Side-chain replacements in a minibinder against an RNA polymerase sigma factor

The target is an RNA polymerase sigma factor from a Nitrospinota bacterium, or possibly one domain of it: MDEDKTIVKASSGDQTAFMQLFEKHKDFVWNVAYRMVYDFDEAEDLAQEVFIAVWKNLATYQAKSKFSTWLYRITVNRTLNHVTRIKKNDEFNETKVHKFVDENIFMRQNPESAVFELEAEKALAALLARLEPERRMAVILREIEGFSYEEIARATNVKIGTVRSRIARGRDELERYAKEIKKEHGYGNRQDS

The starting minibinder is: MRRFSKESLFRSLRFYFAVMAGPDLTDEEKREVIREAERVLERGGRDEALRFFQAWFERMRRR

Predicted starting complex, target first:
């Protein structure tokens, strides 16, 4: 079905049409939420909140922008608000994230592919969590979700120069954090001896 | 329920590679690893791409 026709039907209250929009976009919404919070239950709750907001506000969508851009803005705004609230009210800090990564890196002497995937995902999550939320979002959208800088600017409602700065600084910080972790745990030390 | 597409998973592994091992490589070396990983993904799918990165990191640890 043409997405434009599906949007019109869904905005009129057609639940089947809305389910088609949900199925098309659910993976993006969930992936962004999960990459920002790295908790299955929080990501599910946040994704549900996003789609409830989409359903409630779909009648106000005026097609002045693409539906995907409108959806991305809701996703980004809800996710950033949630993460900012958690940072303010939670014990997420560099020491706890750092220790979590360390413990997972040393859990297996001979890891299988499934264990490697889990360890890589958790290590990336720990590194991303050290970024300020806006930089983290921009890096996730660019590097994991494959957005262009212009798409990120539209989704985050900021100028493209701000997007470029967030991504550049985010990449520099992540490289610095990765080096700190490798130095502390002797990553590559065998080659020196 | 958590749903990672093949492309989203590959991009996360690629980015993990870029962050964790990339500072030790030139831009050309990084591009070569990524191109090989893309070929592996296209021919062998998600599991082959995972094994490719795992083997690559194991070799890197010995360096």

All structures and changes in binding described here come from computation, and none has been measured.

The first candidate carries p.Arg11Met in helix 1 of the binder. Following this replacement, the target is predicted to be bound less well than by the starting design. Arg11 lies against the target's Ile144, whereas the methionine variant cannot be placed reliably on the target. Methionine keeps a long, flexible chain, so the likely loss is the charged, hydrogen-bonding tip, which would suit an isoleucine flanked by the target's Glu143 and Glu145. The starting design remains the current lead.

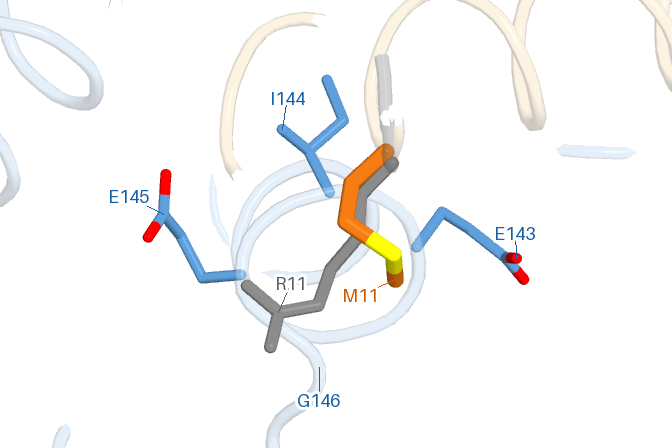
The p.Arg11Met site beside target residues Glu143 to Gly146, with the old side chain in gray, the new one in orange and the target's residues in blue. The close-ups each come from a single predicted structure, whose polar contacts are dashed; the text goes by what most predictions agree on, which may be fewer bonds.

Should p.Arg11His and p.Tyr16Trp be made together, recognition of the target is expected to deteriorate sharply. In the current lead, Arg11 meets the target's Ile144 while Tyr16 rests on its Ala120, Ala123 and Leu124. The candidate has no trustworthy bound arrangement. Histidine may be too short and tryptophan too bulky, but their effects cannot be separated, and neither is kept.

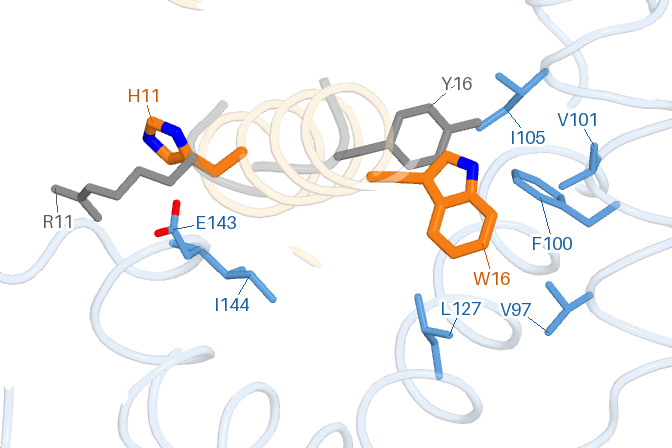
The p.Tyr16Trp and p.Arg11His replacements, with target residues including Phe100, Leu127, Glu143 and Ile144.

Once p.Leu50Lys and p.Gln54Ile are introduced into helix 3, the modelled interaction weakens. Leu50 originally leans on the target's Glu117, and Gln54 contacts the target's Phe116 while hydrogen bonding to the backbone of its Pro111. Isoleucine's side chain cannot make that bond. Lysine could in principle pair with the glutamate, but the complex is too uncertain to tell, and both replacements are dropped.

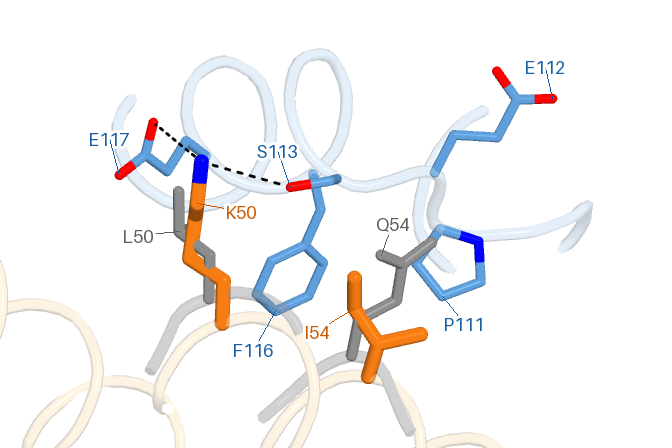
The p.Leu50Lys and p.Gln54Ile replacements, with the target's Pro111, Ser113, Phe116 and Glu117.

As a result of p.Tyr16Phe, predicted affinity is lost. The helix 1 ring still covers the target's Ala120 and Ala123, but exchanges Leu124 for Leu127. Only the hydroxyl has gone, so perhaps it helps to seat the ring, although such similar nonpolar contacts do not really explain the decline. Tyr16 stays.

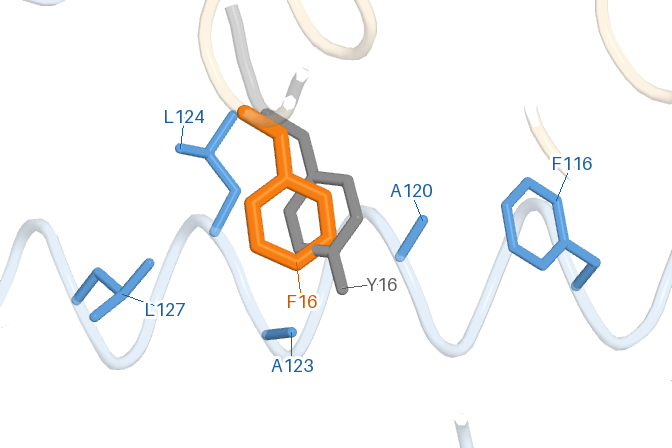
The p.Tyr16Phe site with the target's Ala120, Ala123, Leu124 and Leu127.

Judged against the current lead, the candidate with p.Met1Leu and p.Arg61Ala has a computed hold that is about equally firm. The binder's first residue merely grazes the target, at Phe40 before and Leu118 after. In helix 3, alanine gives up Arg61's contact with the target's Tyr187, while the binder's Glu58 picks up the target's Gln109. These positions seem peripheral, unless small effects cancel, and the current lead is unchanged.

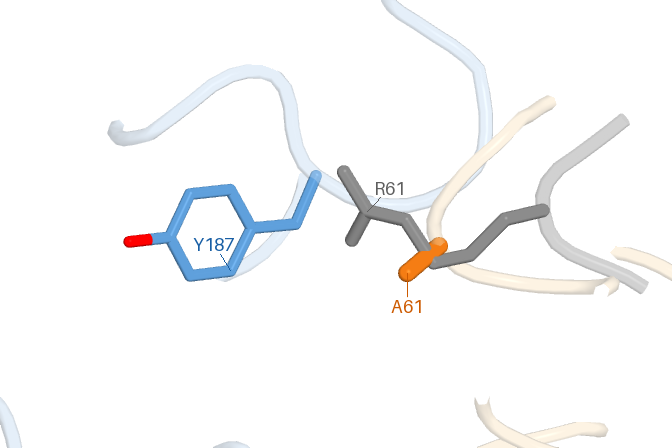
The p.Arg61Ala site with the target's Tyr187.

Following p.Arg2Pro and p.Arg3Gly in the N-terminal loop, the target is predicted to be bound better. Arg2 lay across the target's Trp30 and Phe40, and proline keeps only Trp30. Arg3 had no consistent partner, whereas glycine brushes the target's Asp27, Trp30 and Asn31. Elsewhere, the binder's Leu13 gains the target's Phe116, while its Leu9 and Arg61 leave the target's Glu117 and Tyr187, respectively. A rigid proline followed by a pliable glycine may let the loop settle against the tryptophan, though neither can be credited alone. This candidate becomes the current lead.

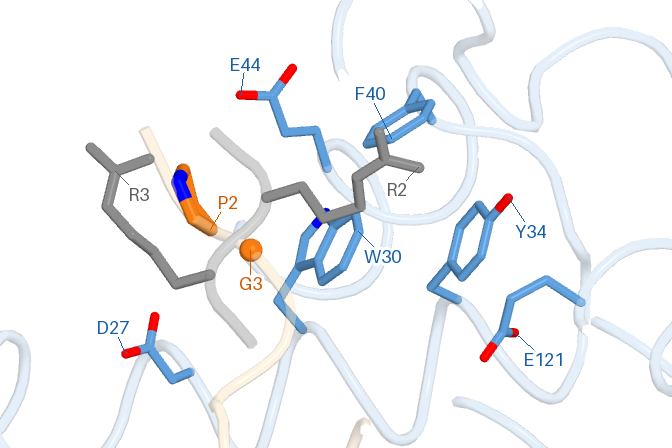
The p.Arg2Pro and p.Arg3Gly replacements, with the target's Asp27, Trp30, Tyr34 and Phe40.

Should p.Gly3Ser and p.Phe15Asn be made, modelled recognition deteriorates severely. Phe15, in helix 1, occupies a largely hydrophobic pocket formed by the target's Leu124, Val139, Glu143 and Leu174, whereas Gly3 only skims the surface around the target's Trp30. No dependable complex emerges for the candidate. A small polar amide in that pocket is the more obvious suspect, but serine could also restrict the loop. Neither is retained.

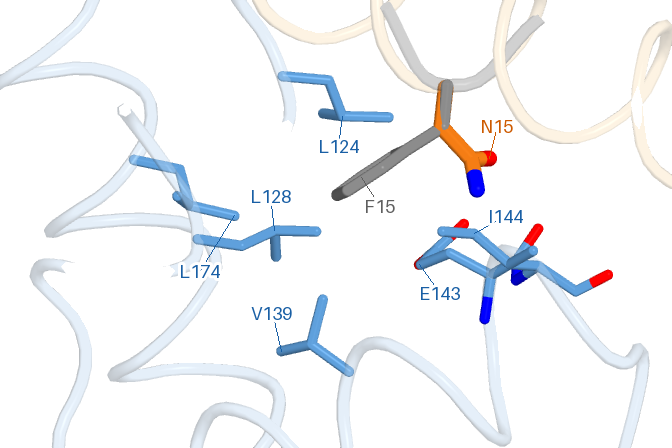
The p.Phe15Asn variant laid onto the earlier design's pose, with the target's Leu124, Val139, Ile144 and Leu174.

Once p.Arg14Val and p.Arg51Val are introduced, the interaction is predicted to weaken. In helix 1, Arg14's glancing contact with the target's Glu143 disappears. In helix 3, Arg51 just reached the target's Asn110 and Ser113, and valine grazes only Ser113. The binder's Arg11 also loses its hydrogen bond to the backbone of the target's Ile144. That loss, or the removal of positive charge near an acidic surface, may be responsible, and both arginines stay.

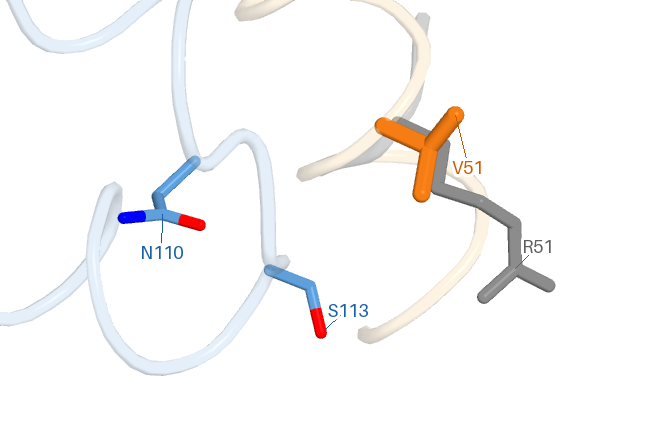
The p.Arg51Val site with the target's Asn110 and Ser113.

As a result of p.Phe4His and p.Gln54Arg, computed affinity falls. The loop's Phe4 spans the target's Trp30, Tyr34 and Arg35, but histidine holds only Trp30. Arginine at position 54 still lies on the target's Phe116. The binder's Ser8 gains a hydrogen bond to the target's Arg35, and Arg11 loses contact with the target's Glu145. Poorer coverage of the aromatic patch by the more polar histidine is a plausible cause, though the arginine may contribute. The pair is discarded.

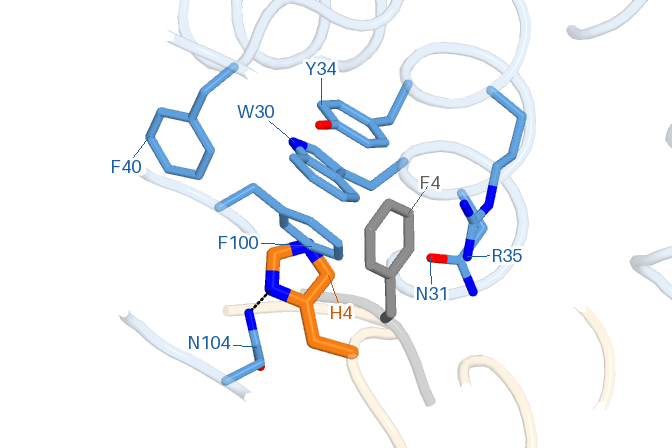
The p.Phe4His site with the target's Trp30, Asn31, Tyr34 and Arg35.

Judged against the current lead, the candidate with p.Phe4Leu and p.Leu50Thr has a firmer predicted hold. Leu4 keeps the target's Trp30 and Tyr34 and trades Arg35 for Asn31, so this patch apparently does not need an aromatic partner. Thr50 preserves leucine's contacts with the target's Ser113, Phe116 and Glu117, and adds a hydrogen bond to Glu117. In helix 1, Phe15 gains the target's Ile144 and Tyr16 its Leu124, while Arg11 leaves its Glu145. Either replacement could account for the gain, and both pass into the current lead.

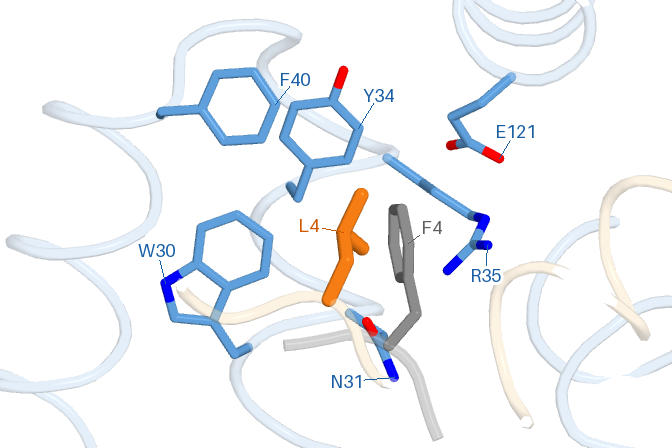
The p.Phe4Leu site with the target's Trp30, Asn31, Tyr34 and Arg35.

Following p.Phe15Arg, the target is expected to be bound far less well. Phe15 is by now enclosed by the target's Leu124, Val139, Glu143, Ile144 and Leu174, and with arginine the binder finds no convincing position. Burying a charge among those aliphatic side chains probably costs more than any pairing with Glu143 could repay. The replacement is rejected.

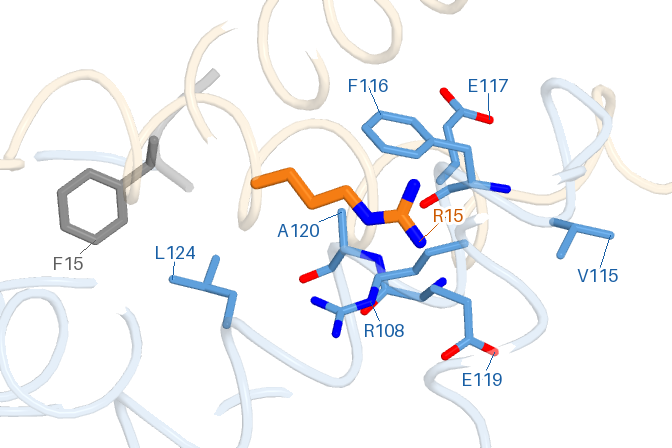
The p.Phe15Arg variant laid onto the earlier design's pose, with the target's Phe116, Glu117, Ala120 and Leu124.

Should p.Phe15Pro and p.Arg62Met be made, predicted recognition deteriorates greatly. Arg62, in helix 3, has no lasting contact with the target, so suspicion falls on position 15, although the candidate's placement is too uncertain to confirm it. Proline would fill little of the pocket and, lacking a backbone amide hydrogen, would probably distort helix 1. The current lead stands.

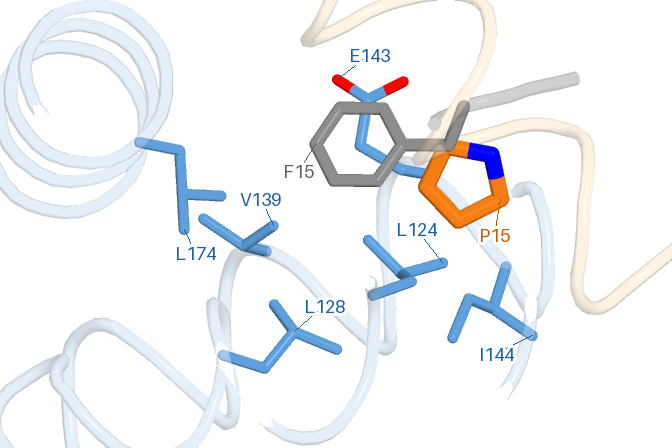
The p.Phe15Pro site with the target's Leu124, Val139, Ile144 and Leu174.

Once p.Gln54Asn is introduced, the modelled interaction weakens drastically. Asparagine offers the same amide on a chain shorter by one methylene, and it no longer reaches the target's Phe116. The binder's Leu13 loses Phe116 as well, and its Thr50 and Leu4 part from the target's Ser113 and Asn31, respectively. Glutamine's reach therefore seems to help seat the binder as a whole, and Gln54 is kept.

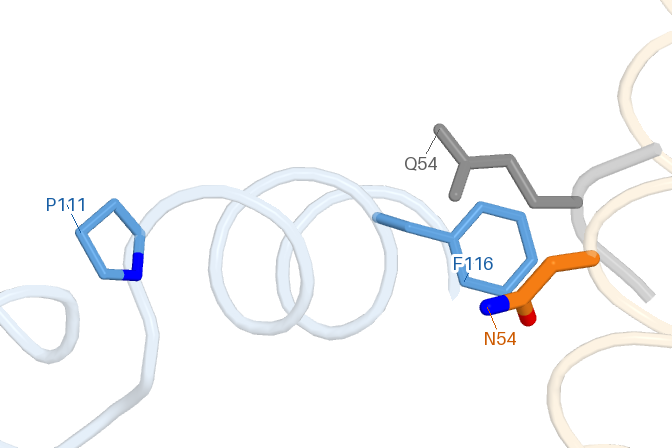
The p.Gln54Asn site with the target's Pro111 and Phe116.

As a result of p.Phe15Leu, predicted affinity is gained. Leucine retains the target's Leu124, Glu143 and Ile144, lets go of Val139 and Leu174, and meets Arg171. The backbone of the binder's Gly3 now hydrogen bonds to the target's Asn31, while Tyr16 loses the target's Leu124. Unlike asparagine, arginine or proline, leucine is both hydrophobic and comfortable in a helix, and it may fit the pocket more easily than a rigid ring. This candidate takes over as the current lead.

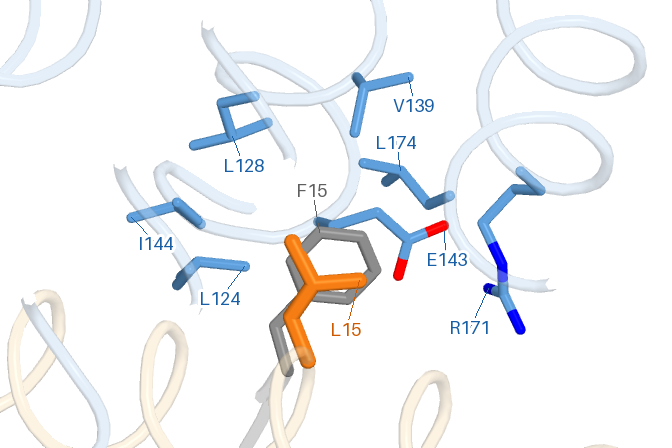
The p.Phe15Leu site with the target's Leu124, Glu143, Ile144 and Arg171.

Judged against the current lead, the candidate with p.Leu4Thr and p.Arg11Lys has a looser computed hold. Leu4 sits snugly on the target's Trp30, Asn31 and Tyr34, whereas threonine only brushes Trp30 and Asn31. Lysine still lies against the target's Ile144 but lacks arginine's hydrogen bond to its backbone. Either loss could matter, and a regained hydrogen bond from the binder's Thr50 to the target's Glu117 evidently does not compensate. Neither replacement is carried forward.

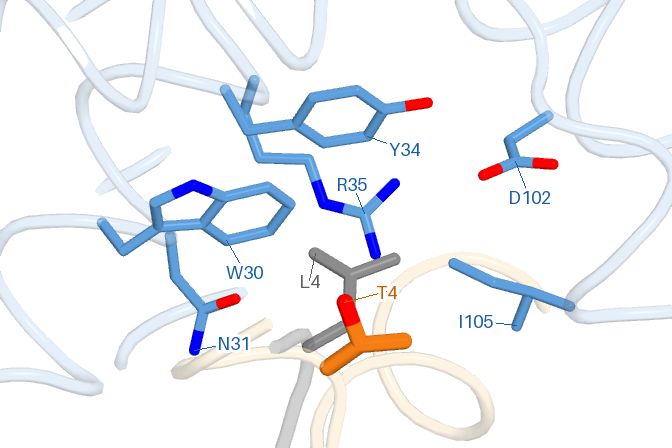
The p.Leu4Thr site with the target's Trp30, Asn31, Tyr34 and Arg35.

Following p.Met20Phe and p.Pro23Leu in helix 1, the target is predicted to be bound much more weakly. Met20 contacts the target's Ala178 and Lys182, with a backbone hydrogen bond to the lysine. Phenylalanine keeps Ala178 but abandons Lys182 for Ala123 and Leu127. Leu23 adds the target's Glu175 and Ala178 to proline's contact with Lys179. The binder's Arg11 gains the target's Gly146 and Thr50 bonds to its Glu117, but Gly3 loses its bond to the target's Asn31. The bulkier pair may shift the end of the helix at a cost that the new contacts cannot offset, and it is not kept.

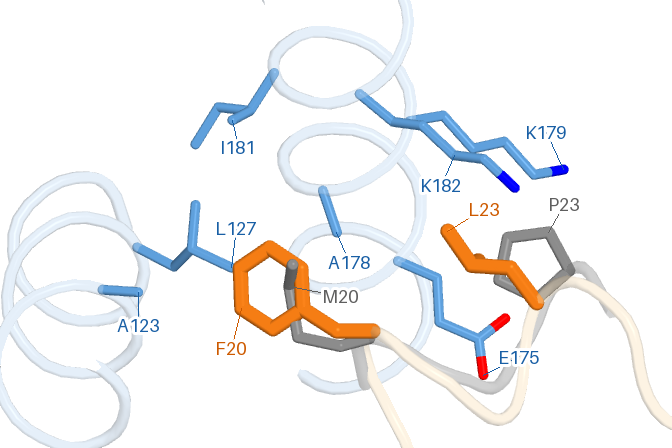
The p.Met20Phe and p.Pro23Leu replacements, with the target's Leu127, Glu175, Ala178, Lys179 and Lys182.

The best design overall combines p.Arg2Pro, p.Arg3Gly, p.Phe4Leu, p.Phe15Leu and p.Leu50Thr. It is predicted to bind far better than the starting design, through a confidently modelled interface, and its sequence is: MPGLSKESLFRSLRLYFAVMAGPDLTDEEKREVIREAERVLERGGRDEATRFFQAWFERMRRR

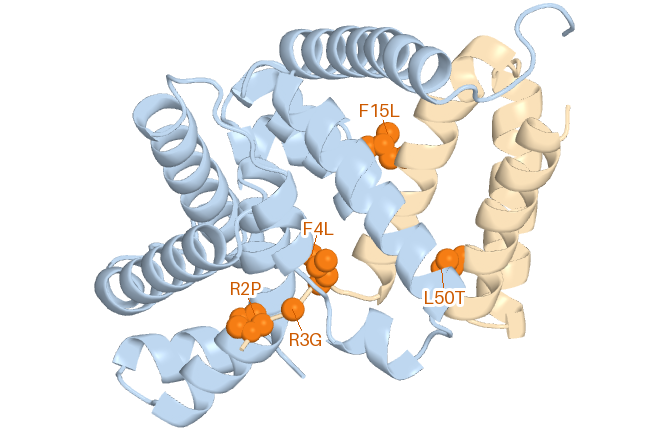
The whole final complex, with the target in pale blue, the binder in pale orange and the side chains that differ from the start as orange spheres.

The predictions favor a binder whose helix 1 places a hydrophobic, helix-compatible residue at position 15, best of those tried being leucine, against the target's Leu124 and Ile144. Around it they prefer Arg11, which hydrogen bonds to the target's backbone at Ile144, and Tyr16 over the target's Ala120 and Ala123. In helix 3 they favor Gln54, long enough to reach the target's Phe116. On the less direct evidence of paired replacements, they also favor Pro2, Gly3 and a nonpolar Leu4 around the target's Trp30, along with Thr50 beside its Phe116, and Met20 and Pro23 near its Lys182 and Lys179. Salt bridges from the binder's Asp24, Lys30 and Arg46 to the target's Lys182, Glu175 and Glu117 add to the modelled interface, though no candidate tests them.

The predictions argue against a charge at position 15, a shorter side chain at 54, and the loss of Arg11's tip or Tyr16's hydroxyl. More tentatively, they disfavor asparagine or proline at 15, polar residues at 4, valines at 14 and 51, and extra bulk at 20 and 23, even where that bulk brings new contacts.